The target, a DUF4249 family protein from Flavobacterium: MSRFFWVIALFFVLVSCEDQVQFSDPSFQGLKDNVIWRATLIVAVQYPDGSLVMDAYKKNEILTLKTKSTKPQVYSLGVDLINRATFAQEIYAEKTAFSTGTNNGNGQIEITEYDAVNSTITGTFKFNAKNESKDPLASPNVNFQQGVFYQVPLTIIAK

The starting binder, a 122-residue nanobody: QVQLVETGGGLVQAGGSLRLSCAASGNIFIIYEMGWYRQAPGKQRELVAAIRFFGSTKYADSVQGRFTISRDNAKNAVYLQMNSLTPEDTAVYFCNAIALVSAGGRRAQAYWGQGTQVTVSS

The site spanned a strand surface carrying target Val43, Val45, Tyr47, Asp55 and Tyr57, and loops around target Asn118 and Pro153 to Lys159. The binder's CDR1 and CDR2 faced the strands, CDR3 mainly met the loops, and framework residues touched both. Numbering is sequential along each chain, rather than by an antibody scheme. All structures and outcomes here are computed predictions, untested by experiment.

## Round 1: R52Y/R107S

Binder Arg52 formed a salt bridge with target Asp55, while Arg107 hydrogen-bonded to the target backbone at Asn118, Ser119 and Leu154. Replacing them with tyrosine and serine greatly reduced predicted binding. No reliable pose emerged, and either lost arginine could have been responsible.

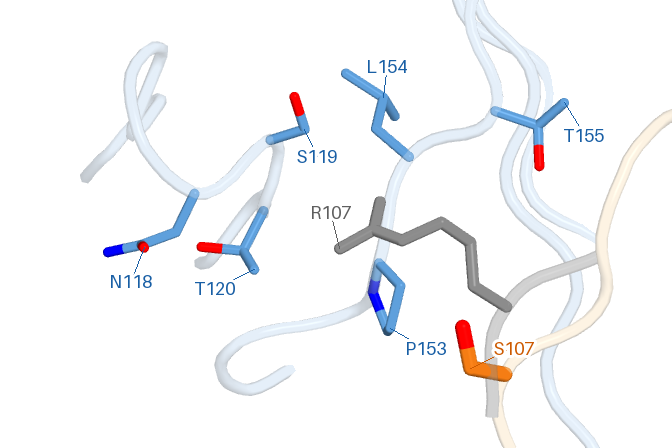
R107S, with the old side chain gray, the new one orange, and target residues including Asn118, Ser119 and Leu154 blue. These views use one predicted model apiece and draw its polar contacts as dashes; the discussion ignores those that don't recur across predictions.

## Round 2: K58I

Binder Lys58, in CDR2, lay against target Tyr47. Isoleucine improved predicted binding, and this design became the parent. Ile58 touched the same ring, which probably suited a compact hydrophobic neighbor better than a flexible, charged one.

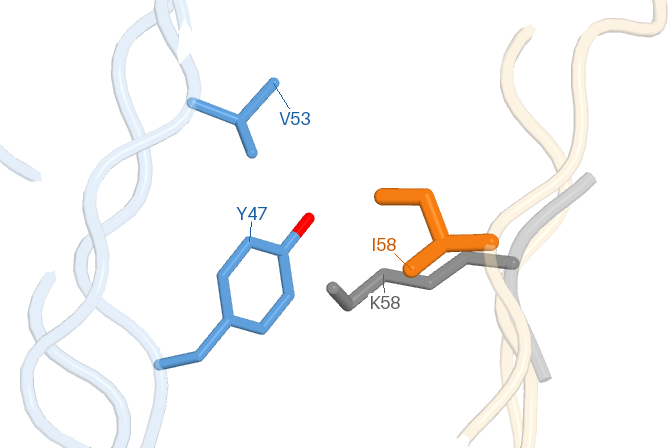
K58I beside target Tyr47 and Val53.

## Round 3: R52I

Isoleucine replaced binder Arg52, the partner of target Asp55. Predicted binding was reduced. Ile52 only grazed the target, and binder Glu33 now sat close to Asp55. The arginine had probably both supplied an attraction and buffered the two negative charges.

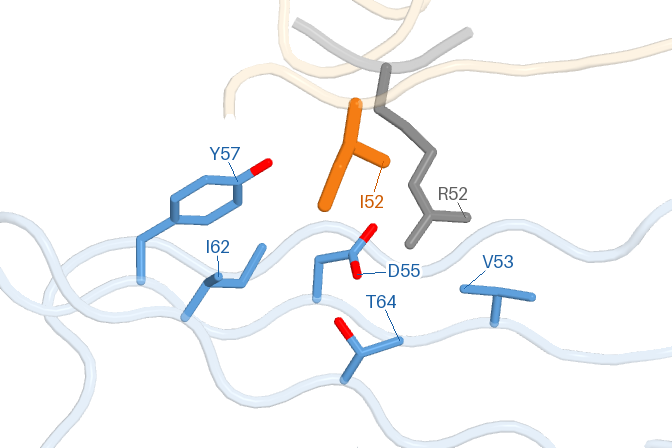
R52I near target Asp55, Tyr57 and Ile62.

## Round 4: F54V/R107L

Binder Phe54 rested on target Tyr57 and Ile62, and Arg107 bonded to the target's loop backbone. Valine and leucine in their places reduced predicted binding. Val54 reached only target Ile62, while Leu107 kept target Pro153 but lost the hydrogen bonds, which its side chain cannot donate. Both losses may have mattered.

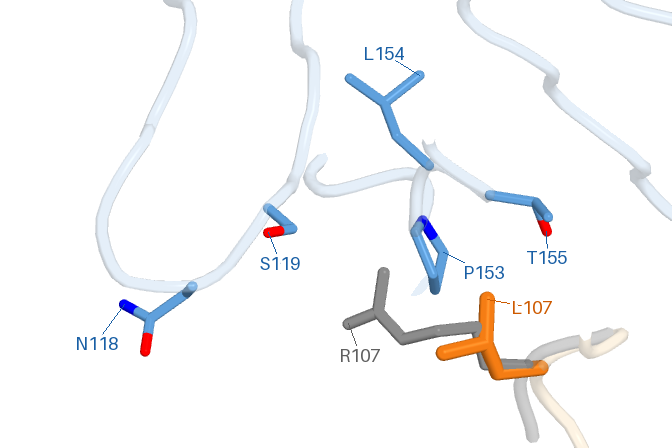
R107L near target Asn118, Ser119, Pro153 and Leu154.

## Round 5: E33P/I58L

Both binder positions met target Tyr47, Glu33 through a hydrogen bond and Ile58 through packing. With proline and leucine, predicted binding was sharply reduced, leaving no dependable pose. Proline cannot make that bond and may have distorted CDR1, though leucine could also have contributed.

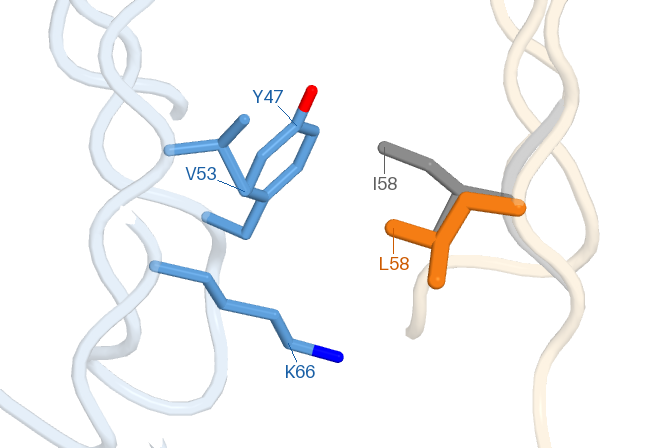
I58L laid onto the parent's pose, with target Tyr47, Val53 and Lys66.

## Round 6: R52A/A110E

Binder Arg52 paired with target Asp55, whereas Ala110 just brushed target Thr155 and Ile157. These replacements greatly reduced predicted binding, and the binder could not be placed confidently. Losing the salt bridge was a likely cause, with the glutamate's share unknown.

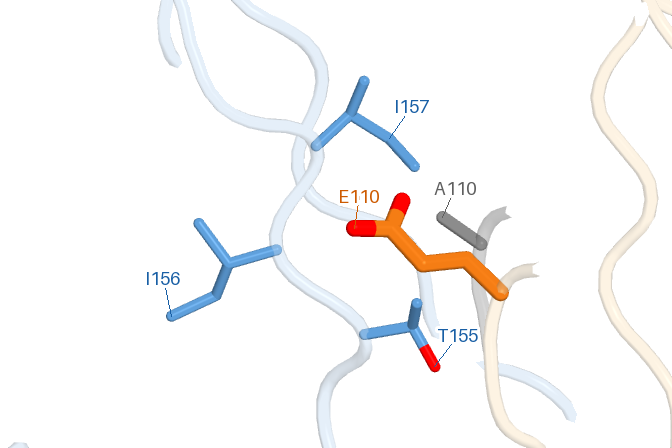
A110E beside target Thr155, Ile156 and Ile157.

## Round 7: Y32R/Q109N

Binder Tyr32 leaned on target Leu41 and Val43, and Gln109 scarcely reached target Thr155. Predicted binding was reduced, even though Arg32 gained a salt bridge to target Asp55 and a hydrogen bond to target Tyr57. Asn109 stayed marginal. Packing against target Leu41 disappeared, as did that of binder Ile58 against target Tyr47, perhaps outweighing the polar gains.

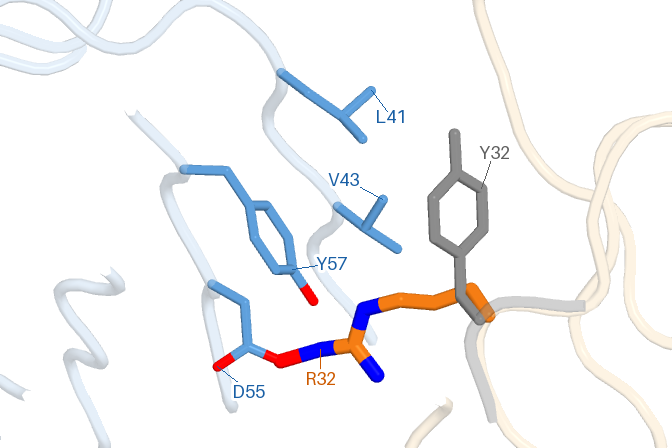
Y32R with target Leu41, Val43, Asp55 and Tyr57.

## Round 8: E33L/R52M

Hydrophobic side chains replaced binder Glu33 and Arg52, the partners of target Tyr47 and Asp55. The result was a large reduction in predicted binding, with no trustworthy pose. The target's hydroxyl and carboxylate probably needed polar partners.

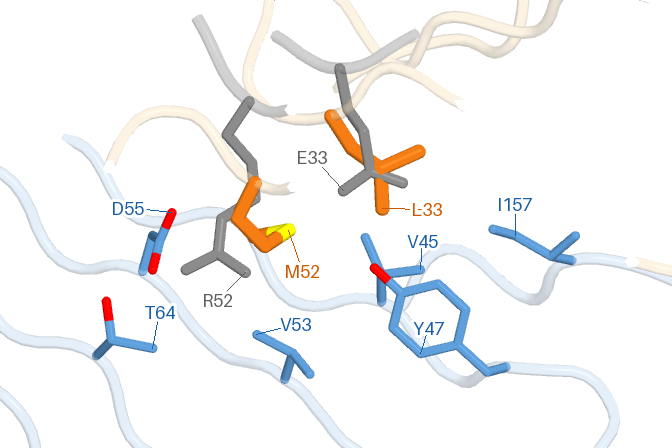
E33L/R52M near target Val45, Tyr47 and Asp55.

## Round 9: I58L/N96F

Binder Ile58 sat against target Tyr47, and Asn96 lightly touched target Ile157. Leucine and phenylalanine strongly reduced predicted binding. Neither held a consistent contact, and binder Gln44 and Leu47 lost target Lys159 and Tyr47, respectively. Altered branching at 58 or extra bulk at 96 may have unsettled the framework face.

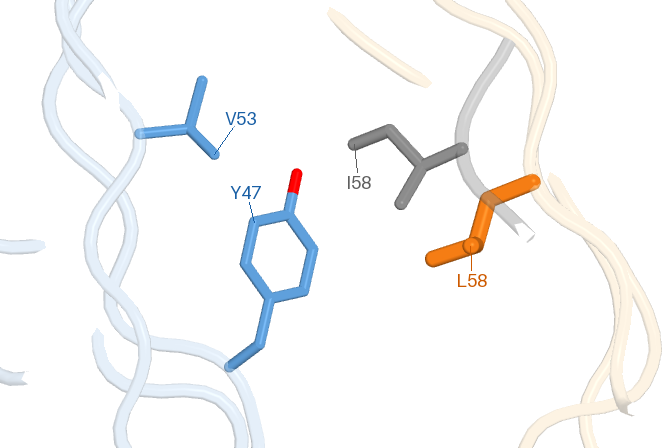
I58L beside target Tyr47 and Val53.

## Round 10: F54Y/R107K

Binder Phe54 covered target Tyr57 and Ile62, while Arg107 bonded to the target backbone. Predicted binding was essentially unchanged, and the parent was kept. Tyr54 preserved the packing and added target Glu90, while Lys107 retained target Pro153 and the bond to Leu154. Conserving the ring and the charge may have sufficed, or a gain offset a loss.

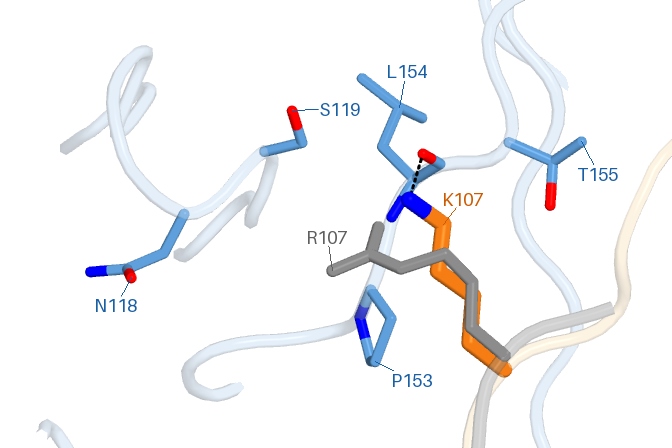
R107K near target Asn118, Ser119, Pro153 and Leu154.

## Round 11: E33W

Tryptophan replaced binder Glu33, which hydrogen-bonded to target Tyr47. This alone greatly reduced predicted binding and left the pose uncertain. The large indole probably could neither fit the space nor reproduce the carboxylate's bond.

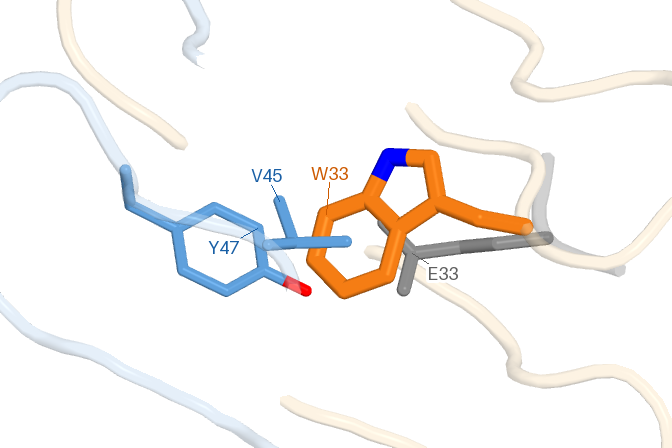
E33W laid onto the parent's pose, with target Val45 and Tyr47.

## Round 12: Y32I/F54M

Binder Tyr32 contacted target Leu41 and Val43, and Phe54 contacted target Tyr57 and Ile62. Removing both rings reduced predicted binding. Ile32 kept only target Val43, Met54 kept only target Ile62, and binder Ile58 lost target Tyr47. The aromatics seemed to cover the strands more fully.

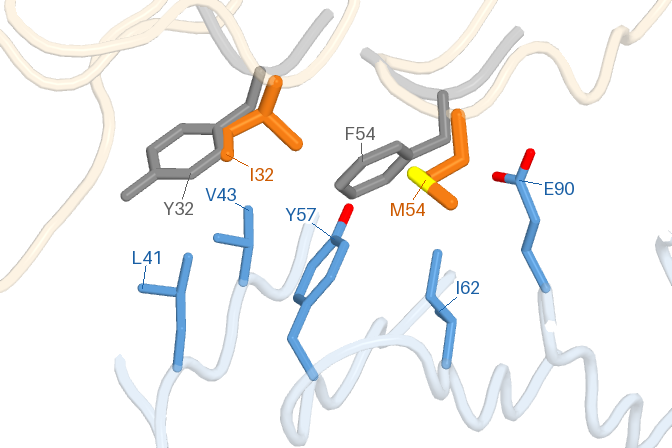
Y32I/F54M with target Leu41, Val43, Tyr57 and Ile62.

## Round 13: F54W/I98Y

Larger residues replaced binder Phe54, on target Tyr57 and Ile62, and binder Ile98, on target Val45 and Thr155. Predicted binding was severely reduced, and no convincing pose formed. Crowding at either position was a plausible reason.

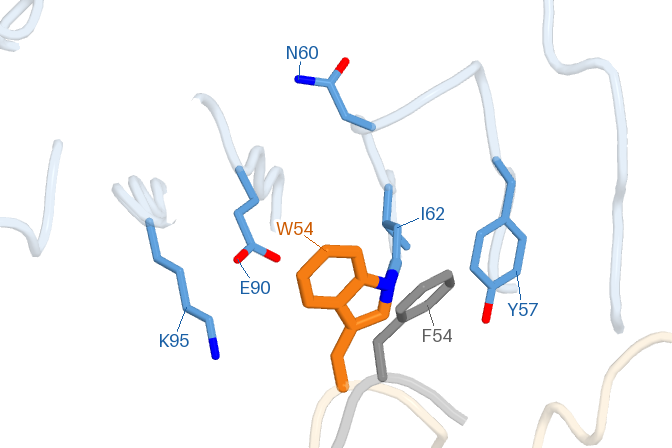
F54W near target Tyr57, Asn60, Ile62 and Glu90.

## Round 14: I98V/L100Y

In CDR3, Ile98 touched target Val45 and Thr155, while Leu100 had no stable partner. Predicted binding improved, and both replacements joined K58I in the parent. Val98 kept target Thr155, and Tyr100 skimmed target Leu41, Ile42 and Val43. Binder Tyr32 left target Leu41 and gained hydrogen bonds to target Asp55 and Tyr57, while binder Gln44 lost target Lys159. The benefit may therefore have come indirectly, through a better seating of CDR1.

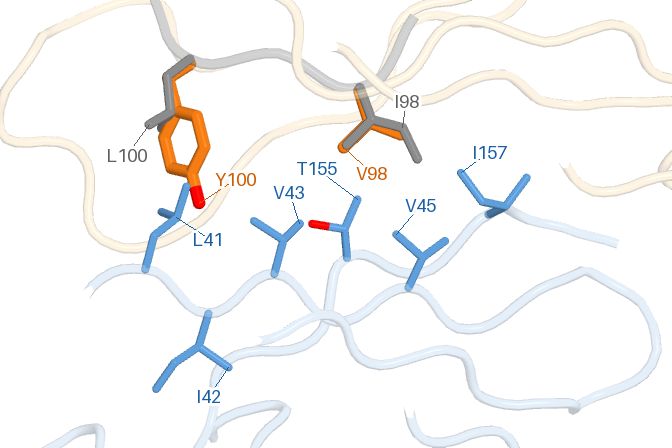
I98V/L100Y with target Leu41, Val43, Val45 and Thr155.

## Round 15: I30F/S56A

Neither binder Ile30 nor Ser56 touched the target consistently. Phenylalanine and alanine improved predicted binding and were carried forward. They made no lasting contacts either, so direct interactions did not explain the gain. Elsewhere, binder Tyr32, Gln44 and Tyr100 gained packing against target Val45, Lys159 and Val43, respectively, suggesting a subtle adjustment. Tyr32 lost its bond to target Tyr57, and binder Tyr37 lost contact with target Tyr47.

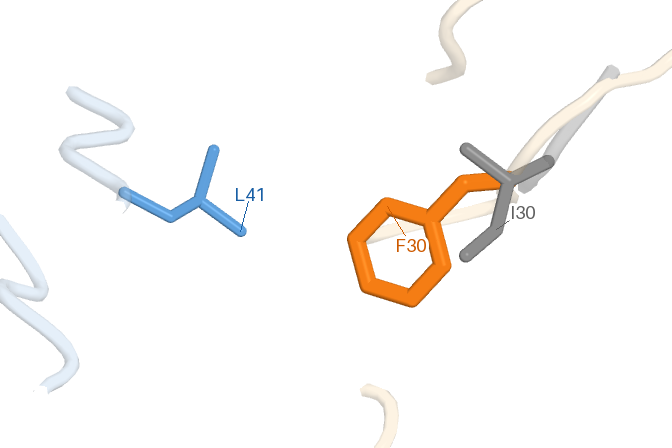
I30F with target Leu41.

## Round 16: Y32I/A108L

Binder Tyr32 now spanned target Val43, Val45 and Tyr57 and bonded to target Asp55, while the backbone of binder Ala108 bonded to target Thr155. The pair of replacements reduced predicted binding. The pose shifted, both bonds vanished, and both new side chains met target Val43, which binder Tyr100 no longer reached. The missing hydroxyl or the bulkier leucine may have driven the move.

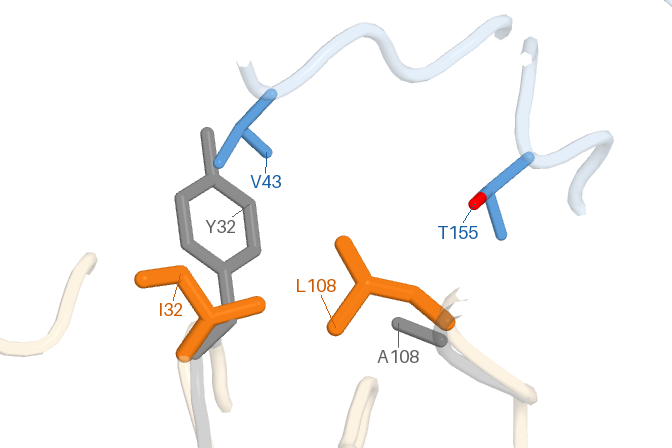
Y32I/A108L near target Val43 and Thr155, with the old binder laid onto the new pose.

## Round 17: V98S/Q109S

Serines replaced binder Val98, which pressed against target Thr155, and Gln109, which grazed it. Predicted binding was greatly reduced. Both serines made only faint contact, and binder Gln44 and Tyr100 lost their packing. Losing hydrophobic support at 98 seemed the likelier cause, although it was not tested alone.

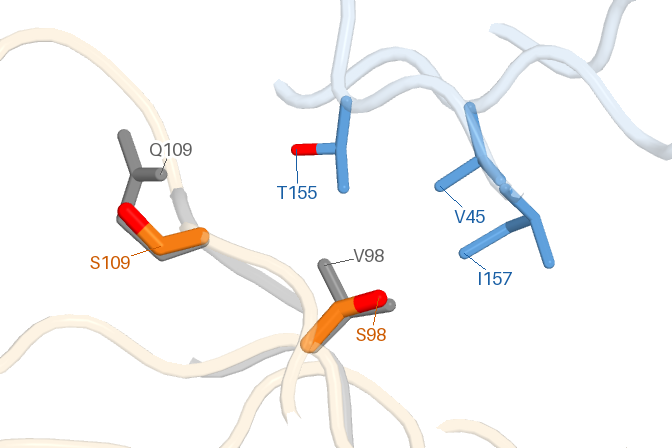
V98S/Q109S with target Val45, Thr155 and Ile157.

## Round 18: E33Q/Y100A

Binder Glu33 bonded to target Tyr47, and Tyr100 lay on target Val43. Glutamine and alanine brought a large reduction in predicted binding. Gln33 kept its bond, but Ala100 lost contact and the pose moved, loosening framework packing. The lost ring, the lost charge or both could have been responsible.

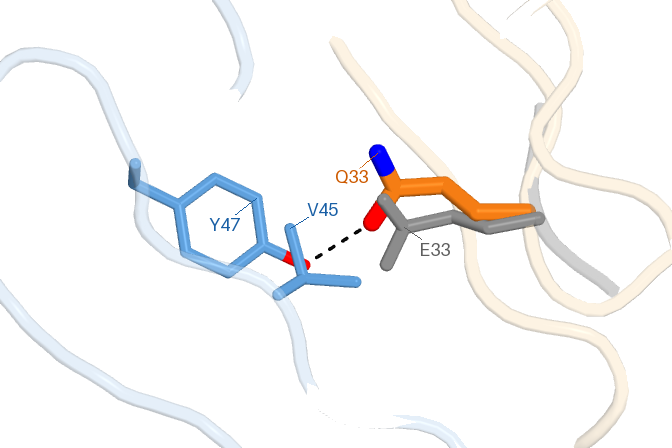
E33Q beside target Val45 and Tyr47.

## The resulting design and what the target favored

The best design came from round 15 and carried I30F/S56A/K58I/I98V/L100Y, with predicted binding greatly improved over the start and a confidently modelled interface.

Its sequence: QVQLVETGGGLVQAGGSLRLSCAASGNIFFIYEMGWYRQAPGKQRELVAAIRFFGATIYADSVQGRFTISRDNAKNAVYLQMNSLTPEDTAVYFCNAVAYVSAGGRRAQAYWGQGTQVTVSS

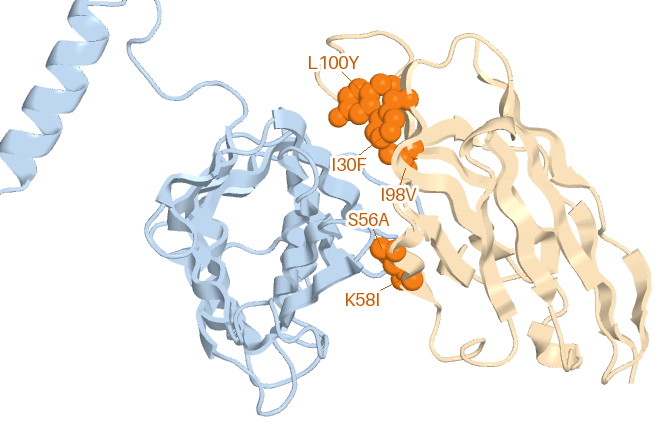
The whole final complex, with the target pale blue, the binder pale orange, and side chains differing from the start as orange spheres.

The predictions favored a polar center, with binder Arg52 paired to target Asp55 and binder Glu33 bonded to target Tyr47. Around it they favored isoleucine at binder 58 against that same tyrosine, and aromatic rings at binder 32, 54 and 100 over target Val43, Val45, Tyr57 and Ile62. Along the target loops, they favored a compact hydrophobic residue at binder 98, a positively charged hydrogen-bond donor at 107, and the backbone bond from Ala108 to target Thr155. Binder Phe30 and Ala56 helped as a pair without steady contact.

The changes to avoid were hydrophobic replacements at binder 33 or 52, loss of the aromatic rings, and a bulky or small polar residue at 98. Only positions 33, 52 and 58 were changed alone, so the other preferences rested on paired replacements and were less certain.